# Substitutions in a minibinder against HigA

The target is killer suppression protein HigA from Alteromonas mediterranea.

Target sequence: MNIQFISSELRELCNSKVNLENRFDTKTASILGRRLTQLAAAESLNEFSPEGSAPMKCSCDRNYSNLFKVPVGRDLNLTFTCDLTLASNDPNDWEKITSIKIEKIGSAKA

Starting binder sequence: NLAEVKKMSPAEIFMIIKDAANKHGSKKLKKAVKKVKKVLKKDDYDNKELMKVLKEGYLIYIKLVKQ

The two are predicted to dock like this:
């Protein structure tokens, strides 16, 4: 898929192995790098649906149908959005989602 | 060159080889892209295998663009 970032700062963080390792730990930085590559390699978000072929599944936010997250280890989520015109909490519609914007890397509890 | 690969994220390397495979129609690069996608179907705690296949694909890319 096409991957955009909400800010240049987040792009620089996600593209720097050293900065990721300094911000998180080495294991978390490696998992995050793998998640970003998995998203970039997917043809659509459908690959992360319950029936999709990806090893991890994304979940849609209960309040915002264009807002999604995937786990990064046990304690973090990678949060991203799609275009509002393609928003859907039905995984069958995620085949249409081929471009996303990375919003944050945050705690899975917050 | 290979020094640049050490600084690049896995996603950046993948997008370079994928875009080159599409642009140039290279069978070797398309096979390398498929090999990377197969490795990505595994959820793994380290990227040793992923980086190995990405570096292999990047070497094919360098040969293609340096000719």

All structures and outcomes here are model predictions, and none has been checked by experiment.

## Step 1: K37W, K42Q and D43Q

Binding-wise, the K37W/K42Q/D43Q variant is predicted to be severely impaired. In the starting binder, Lys37 and Asp43 form salt bridges with target Glu43 and Arg35 respectively, while the Lys42 backbone hydrogen-bonds to target Arg34. Removing these charges may be costly, but the variant cannot be placed reliably, so its contacts are unknown. The start remains the working design.

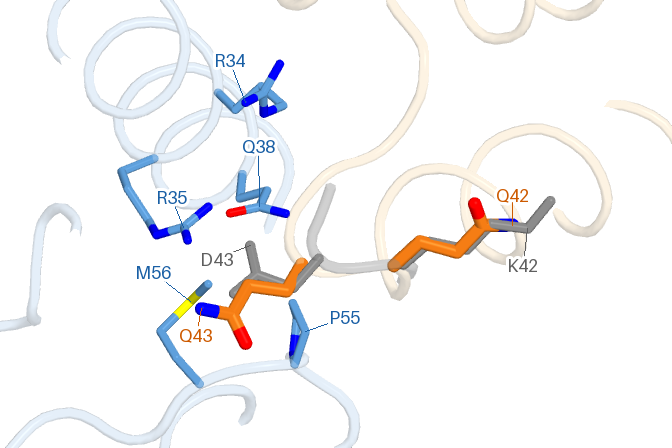
D43Q and K42Q near target Arg34, Arg35 and Pro55, with old side chains in gray, new ones in orange and target residues in blue. Throughout, dashed lines are the polar contacts of just the one model drawn; the discussion ignores those that don't recur across predictions.

## Step 2: D19N and V39E

Compared with the working design, D19N with V39E is predicted to enhance affinity. Binder position 39, in helix 3, keeps its backbone hydrogen bond to target Arg34, and the glutamate adds a salt bridge that valine cannot make. Binder Leu50 also meets Arg34, while position 19 has no lasting contact either way. The charge pair is a plausible contributor, though it is not tested alone. Both substitutions carry forward.

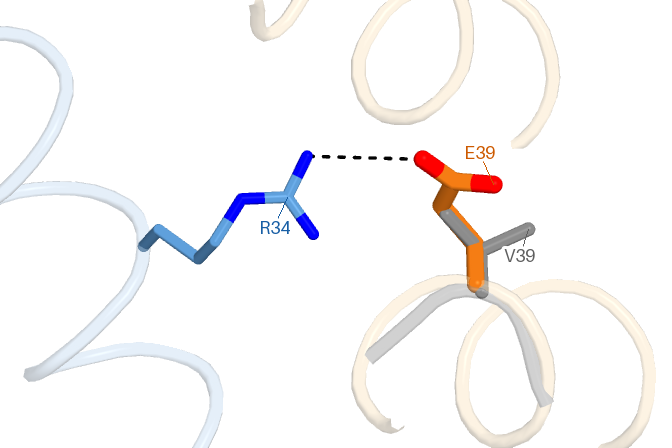
V39E beside target Arg34.

## Step 3: A11F

With A11F, the modelled interaction gains a great deal of strength over the working design. Ala11, in binder helix 2, touches target Leu36 and Thr37. Phenylalanine keeps the backbone hydrogen bond to Thr37 and reaches across Ile3, Phe5, Leu36 and Ala40, apparently filling a hydrophobic pocket too big for alanine.

Nearby, binder Lys7 gains a backbone hydrogen bond to target Lys17, and Ser9 bonds to the backbone of Cys14 and Asn15. Binder Met15 and Asp46 lose their contacts with target Ala40 and Arg34 respectively. A11F joins the working design.

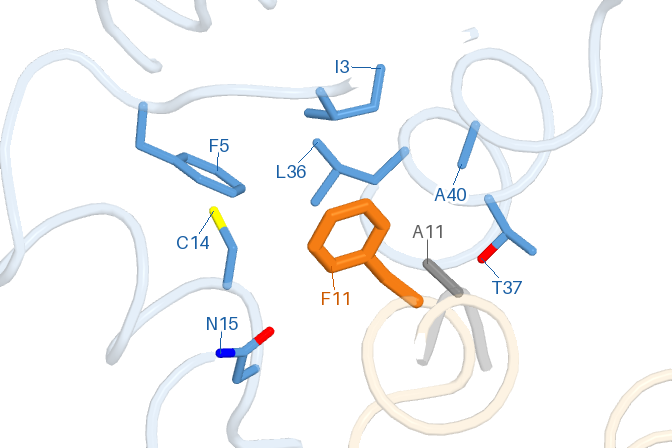
A11F among target Ile3, Phe5, Leu36, Thr37 and Ala40.

## Step 4: F11L, E12D and K18L

Judged against the working design, F11L, E12D and K18L are expected to diminish binding. Leucine at binder position 11 still meets target Leu36 but no longer reaches Ile3, Phe5 or Ala40. The shorter Asp12 only grazes target Asn15, and Leu18 cannot make lysine's hydrogen bonds to the target backbone at Met1 and Ala40. Any of these losses could matter, and the set is dropped.

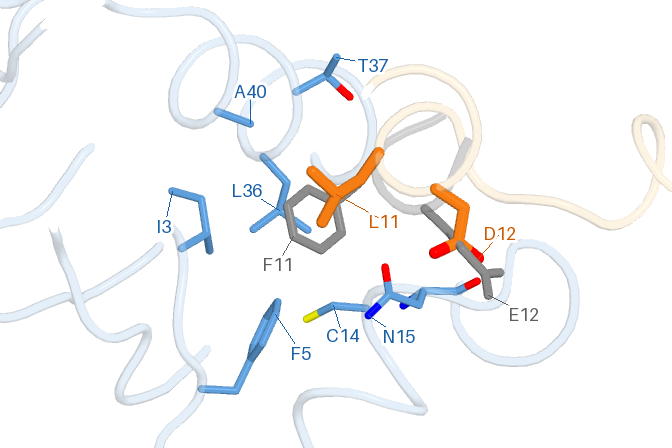
F11L and E12D with target Ile3, Phe5, Asn15, Leu36 and Ala40.

## Step 5: M8W, P10T and D46T

Predicted binding strength for M8W/P10T/D46T seems level with the working design. Binder Thr10 trades proline's contact with target Gly33 for hydrogen bonds to the Gly33 backbone and Thr37. Trp8, like methionine, just brushes target Asn15 and Lys17, and binder position 46 stays unengaged. The new bonds may only repay the cost of shedding water. None of these substitutions is kept.

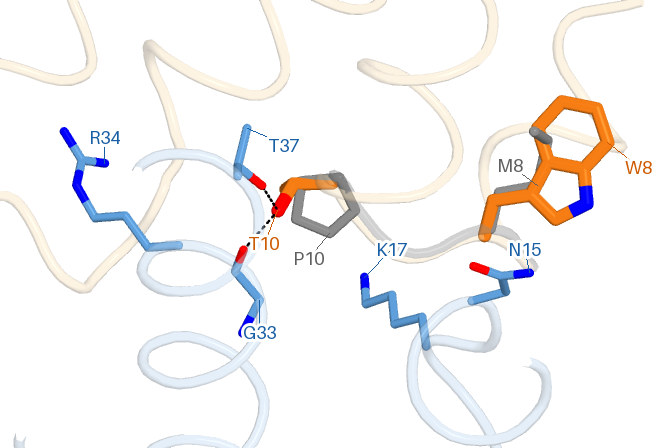
P10T and M8W near target Asn15, Lys17, Gly33 and Thr37.

## Step 6: S9N and F14L

Binding is predicted to be badly impaired by S9N with F14L. Binder Asn9 keeps serine's hydrogen bond to the target Cys14 backbone and touches Lys17, but loses the bonds to Asn15. Leu14 meets the same target residues as phenylalanine (Thr37, Ala40 and Ala41), perhaps less snugly. Binder Lys7 loses its bond to target Lys17, and Lys41 releases target Glu47 and Ser53, suggesting a wider shift. The pair is discarded.

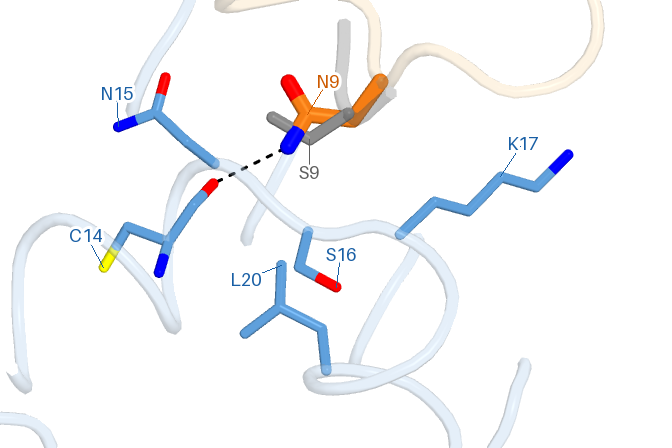
S9N next to target Cys14, Asn15 and Lys17.

## Step 7: Y45D

Y45D is predicted to preserve the working design's affinity. Tyr45, in a binder loop, hardly reaches target Arg34, whereas aspartate lies against Ile31 and forms a salt bridge with Arg35. Binder Asn47 also gains a hydrogen bond to target Ser30. The contacts look better without an apparent benefit, possibly because water competes for these polar groups. The working design stays as it is.

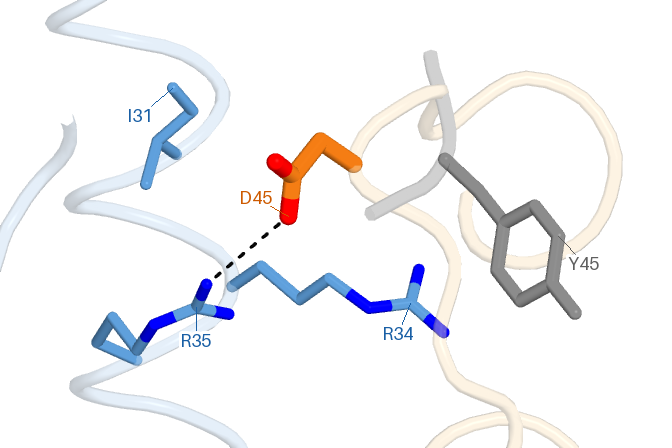
Y45D with target Ile31, Arg34 and Arg35.

## Step 8: M8L, E12G and Y45D

The computed interaction of the M8L/E12G/Y45D variant keeps the strength of the working design. Binder Asp45 again engages target Ile31 and Arg35, and Leu8 is as marginal as methionine. Gly12 gives up most of glutamate's contact with target Asn15, which binder Phe11 now touches. The salt bridge from binder Glu39 to target Arg34 disappears. Gains and losses may cancel, and nothing is carried forward.

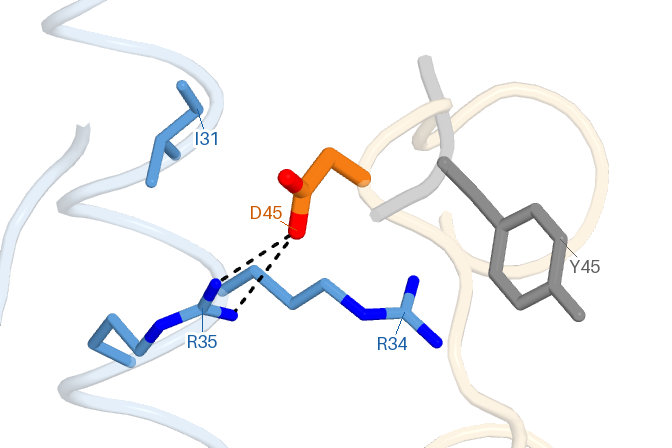
Y45D alongside target Ile31, Arg34 and Arg35.

## Step 9: F11Y, F14L and D43Y

Against the working design, F11Y, F14L and D43Y confer sharply diminished binding in the prediction. Binder Tyr11 keeps phenylalanine's contacts and adds target Asn15, Leu14 retains its neighbours, and Tyr43 adds a hydrogen bond to the target Pro55 backbone. However, binder Lys7 and Ser9 lose their bonds to target Lys17 and Asn15.

The Tyr11 hydroxyl may sit poorly in a hydrophobic pocket. F14L is also suspect, since step 6 shares it, but neither step isolates it. The set is dropped.

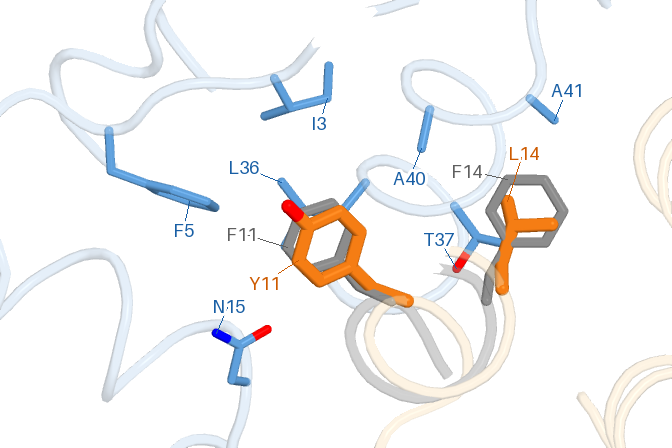
F11Y and F14L against target Ile3, Phe5, Leu36, Thr37, Ala40 and Ala41.

## Step 10: K37R

Binding-wise, K37R is predicted to leave things unchanged. Like lysine, binder Arg37 rests against target Ala41 and pairs with Glu43. It adds a salt bridge to Glu47 and a hydrogen bond to the Ala41 backbone. Either positive side chain seems to serve this acidic patch, and Lys37 stays.

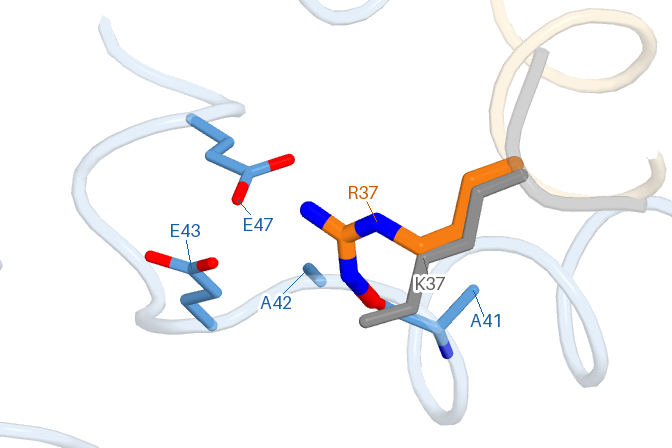
K37R near target Ala41, Glu43 and Glu47.

## Step 11: E12K, K18T and N47K

Compared with the working design, E12K, K18T and N47K are predicted to reduce affinity. Binder Lys12 still contacts target Asn15, but Thr18 loses the bonds to the target backbone at Met1 and Ala40. Lys47 gives up asparagine's hydrogen bonds to target Ser30 and Arg34, and may be repelled by that arginine. The binder's Glu39 salt bridge also goes. The lost polar contacts probably explain the decline, and the set is not kept.

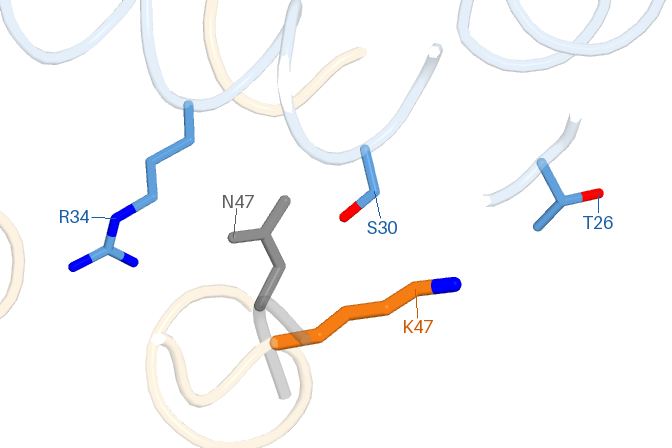
N47K near target Ser30 and Arg34.

## Step 12: E12R, D44T and Y45D

With E12R, D44T and Y45D, the modelled interaction gains strength over the working design. Binder Arg12 lies against target Asn15, as glutamate does. Thr44 makes a backbone hydrogen bond to target Arg34, where aspartate has no lasting contact. Asp45 again meets target Ile31 and Arg35, and binder Asn47 bonds to Ser30.

Since Y45D alone is neutral, the gain presumably needs E12R, D44T or both, perhaps together with Asp45. All three enter the working design.

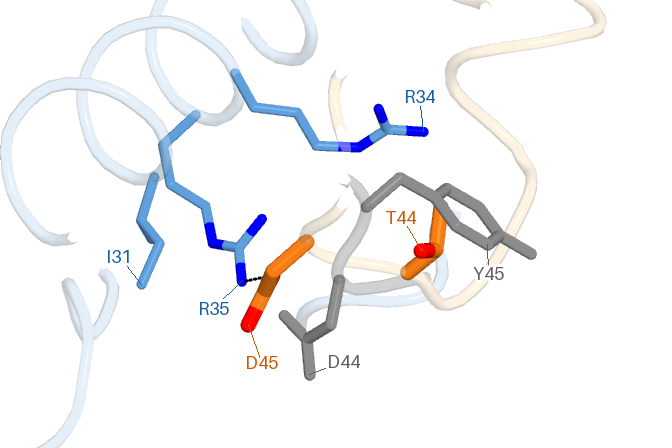
Y45D and D44T with target Ile31, Arg34 and Arg35.

## Step 13: V5L and E39V

Judged against the working design, V5L with E39V confers no predicted change in binding. Binder position 5, in helix 1, stays off the target. Val39 loses the salt bridge to target Arg34 but keeps the backbone bond, and binder Lys42 gains its own backbone bond to that arginine. The salt bridge thus looks dispensable here, which cautions against crediting it for step 2. Neither substitution is adopted.

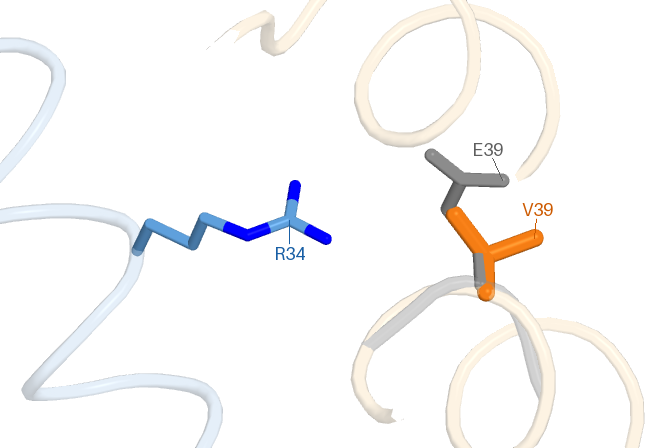
E39V beside target Arg34.

## Step 14: L2I

Computed binding strength for L2I seems level with the working design. Neither side chain at this position in binder helix 1 engages the target, so a conservative swap would be expected to matter little. Leu2 stays.

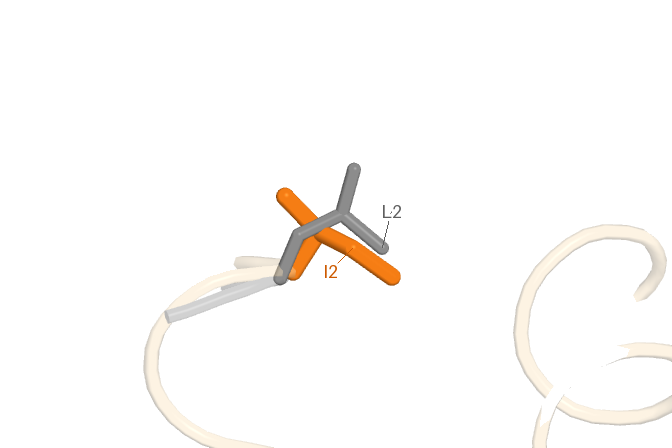
L2I, with no target residue close enough to draw.

## Step 15: V5F and V36A

Binding of the V5F/V36A variant is predicted to be essentially unchanged. Neither binder position holds a target contact, before or after. Elsewhere, binder Lys18 loses its bond to target Met1 and Glu39 its salt bridge to Arg34, while Asn47 settles against Arg34. These shifts appear tolerable, but the pair is not kept.

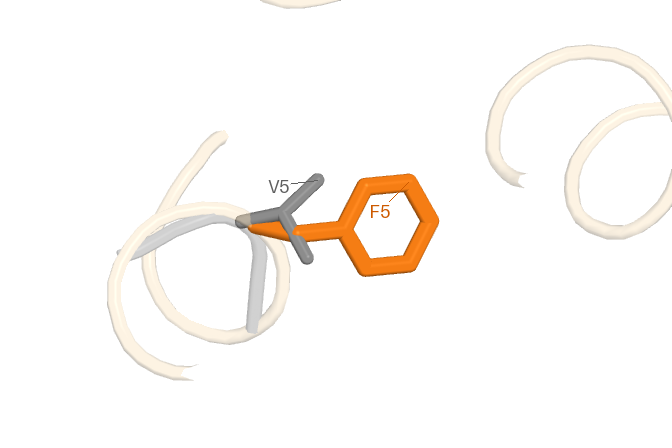
V5F, with no target residue near enough to be shown.

## Step 16: D43P

D43P is predicted to preserve the working design's affinity. By now binder Asp43 only rests against target Pro55, without its original salt bridge to Arg35. Proline loosens that contact, which apparently contributes little. Asp43 stays.

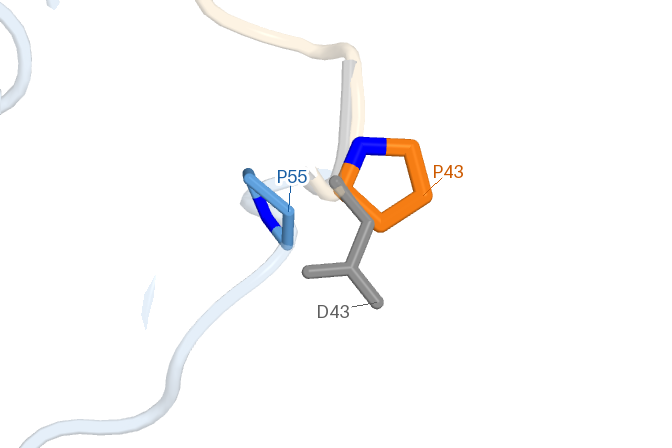
D43P next to target Pro55.

## The final design

The best design overall comes from step 12 and carries A11F, E12R, D19N, V39E, D44T and Y45D. It is predicted to bind far better than the start, with a confidently modelled interface.

Final binder sequence: NLAEVKKMSPFRIFMIIKNAANKHGSKKLKKAVKKVKKELKKDTDDNKELMKVLKEGYLIYIKLVKQ

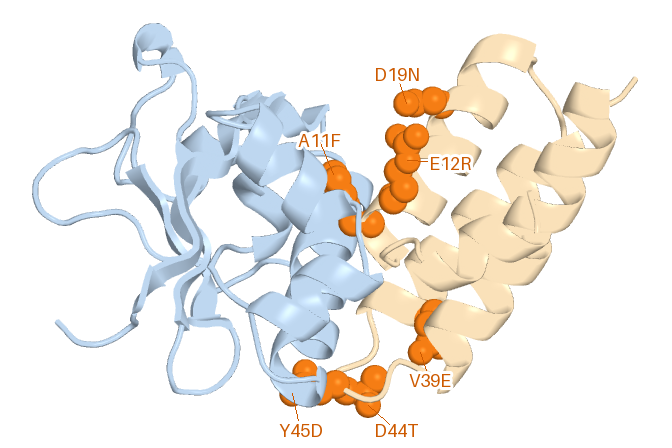
The final complex, with the target in pale blue, the binder in pale orange and side chains that differ from the start as orange spheres.

## What HigA wants from a binder

Above all, the predictions favor phenylalanine at binder position 11, against target Ile3, Phe5, Leu36 and Ala40. Around it they favor small, polar Ser9 bonding to the target backbone, aromatic Phe14 over Thr37, Ala40 and Ala41, and Lys18 reaching the backbone at Met1 and Ala40. Variants replacing any of these fare worse, though always with other substitutions present.

Further along, the favored design offers a positive side chain at 37 and Lys41 to target Glu43 and Glu47, with Leu40 against Thr37 and Gln38. Binder Glu39, Thr44 and Asn47 hydrogen-bond to target Arg34, while Asp45 pairs with Arg35. Binder positions 2, 5, 8, 12 and 43 look fairly tolerant.

The predictions argue against shrinking the aromatic residues, disturbing the backbone bonds around Ser9, or stripping several interface charges at once. They also give little reason to chase extra salt bridges, since neither K37R nor Y45D alone improves modelled binding.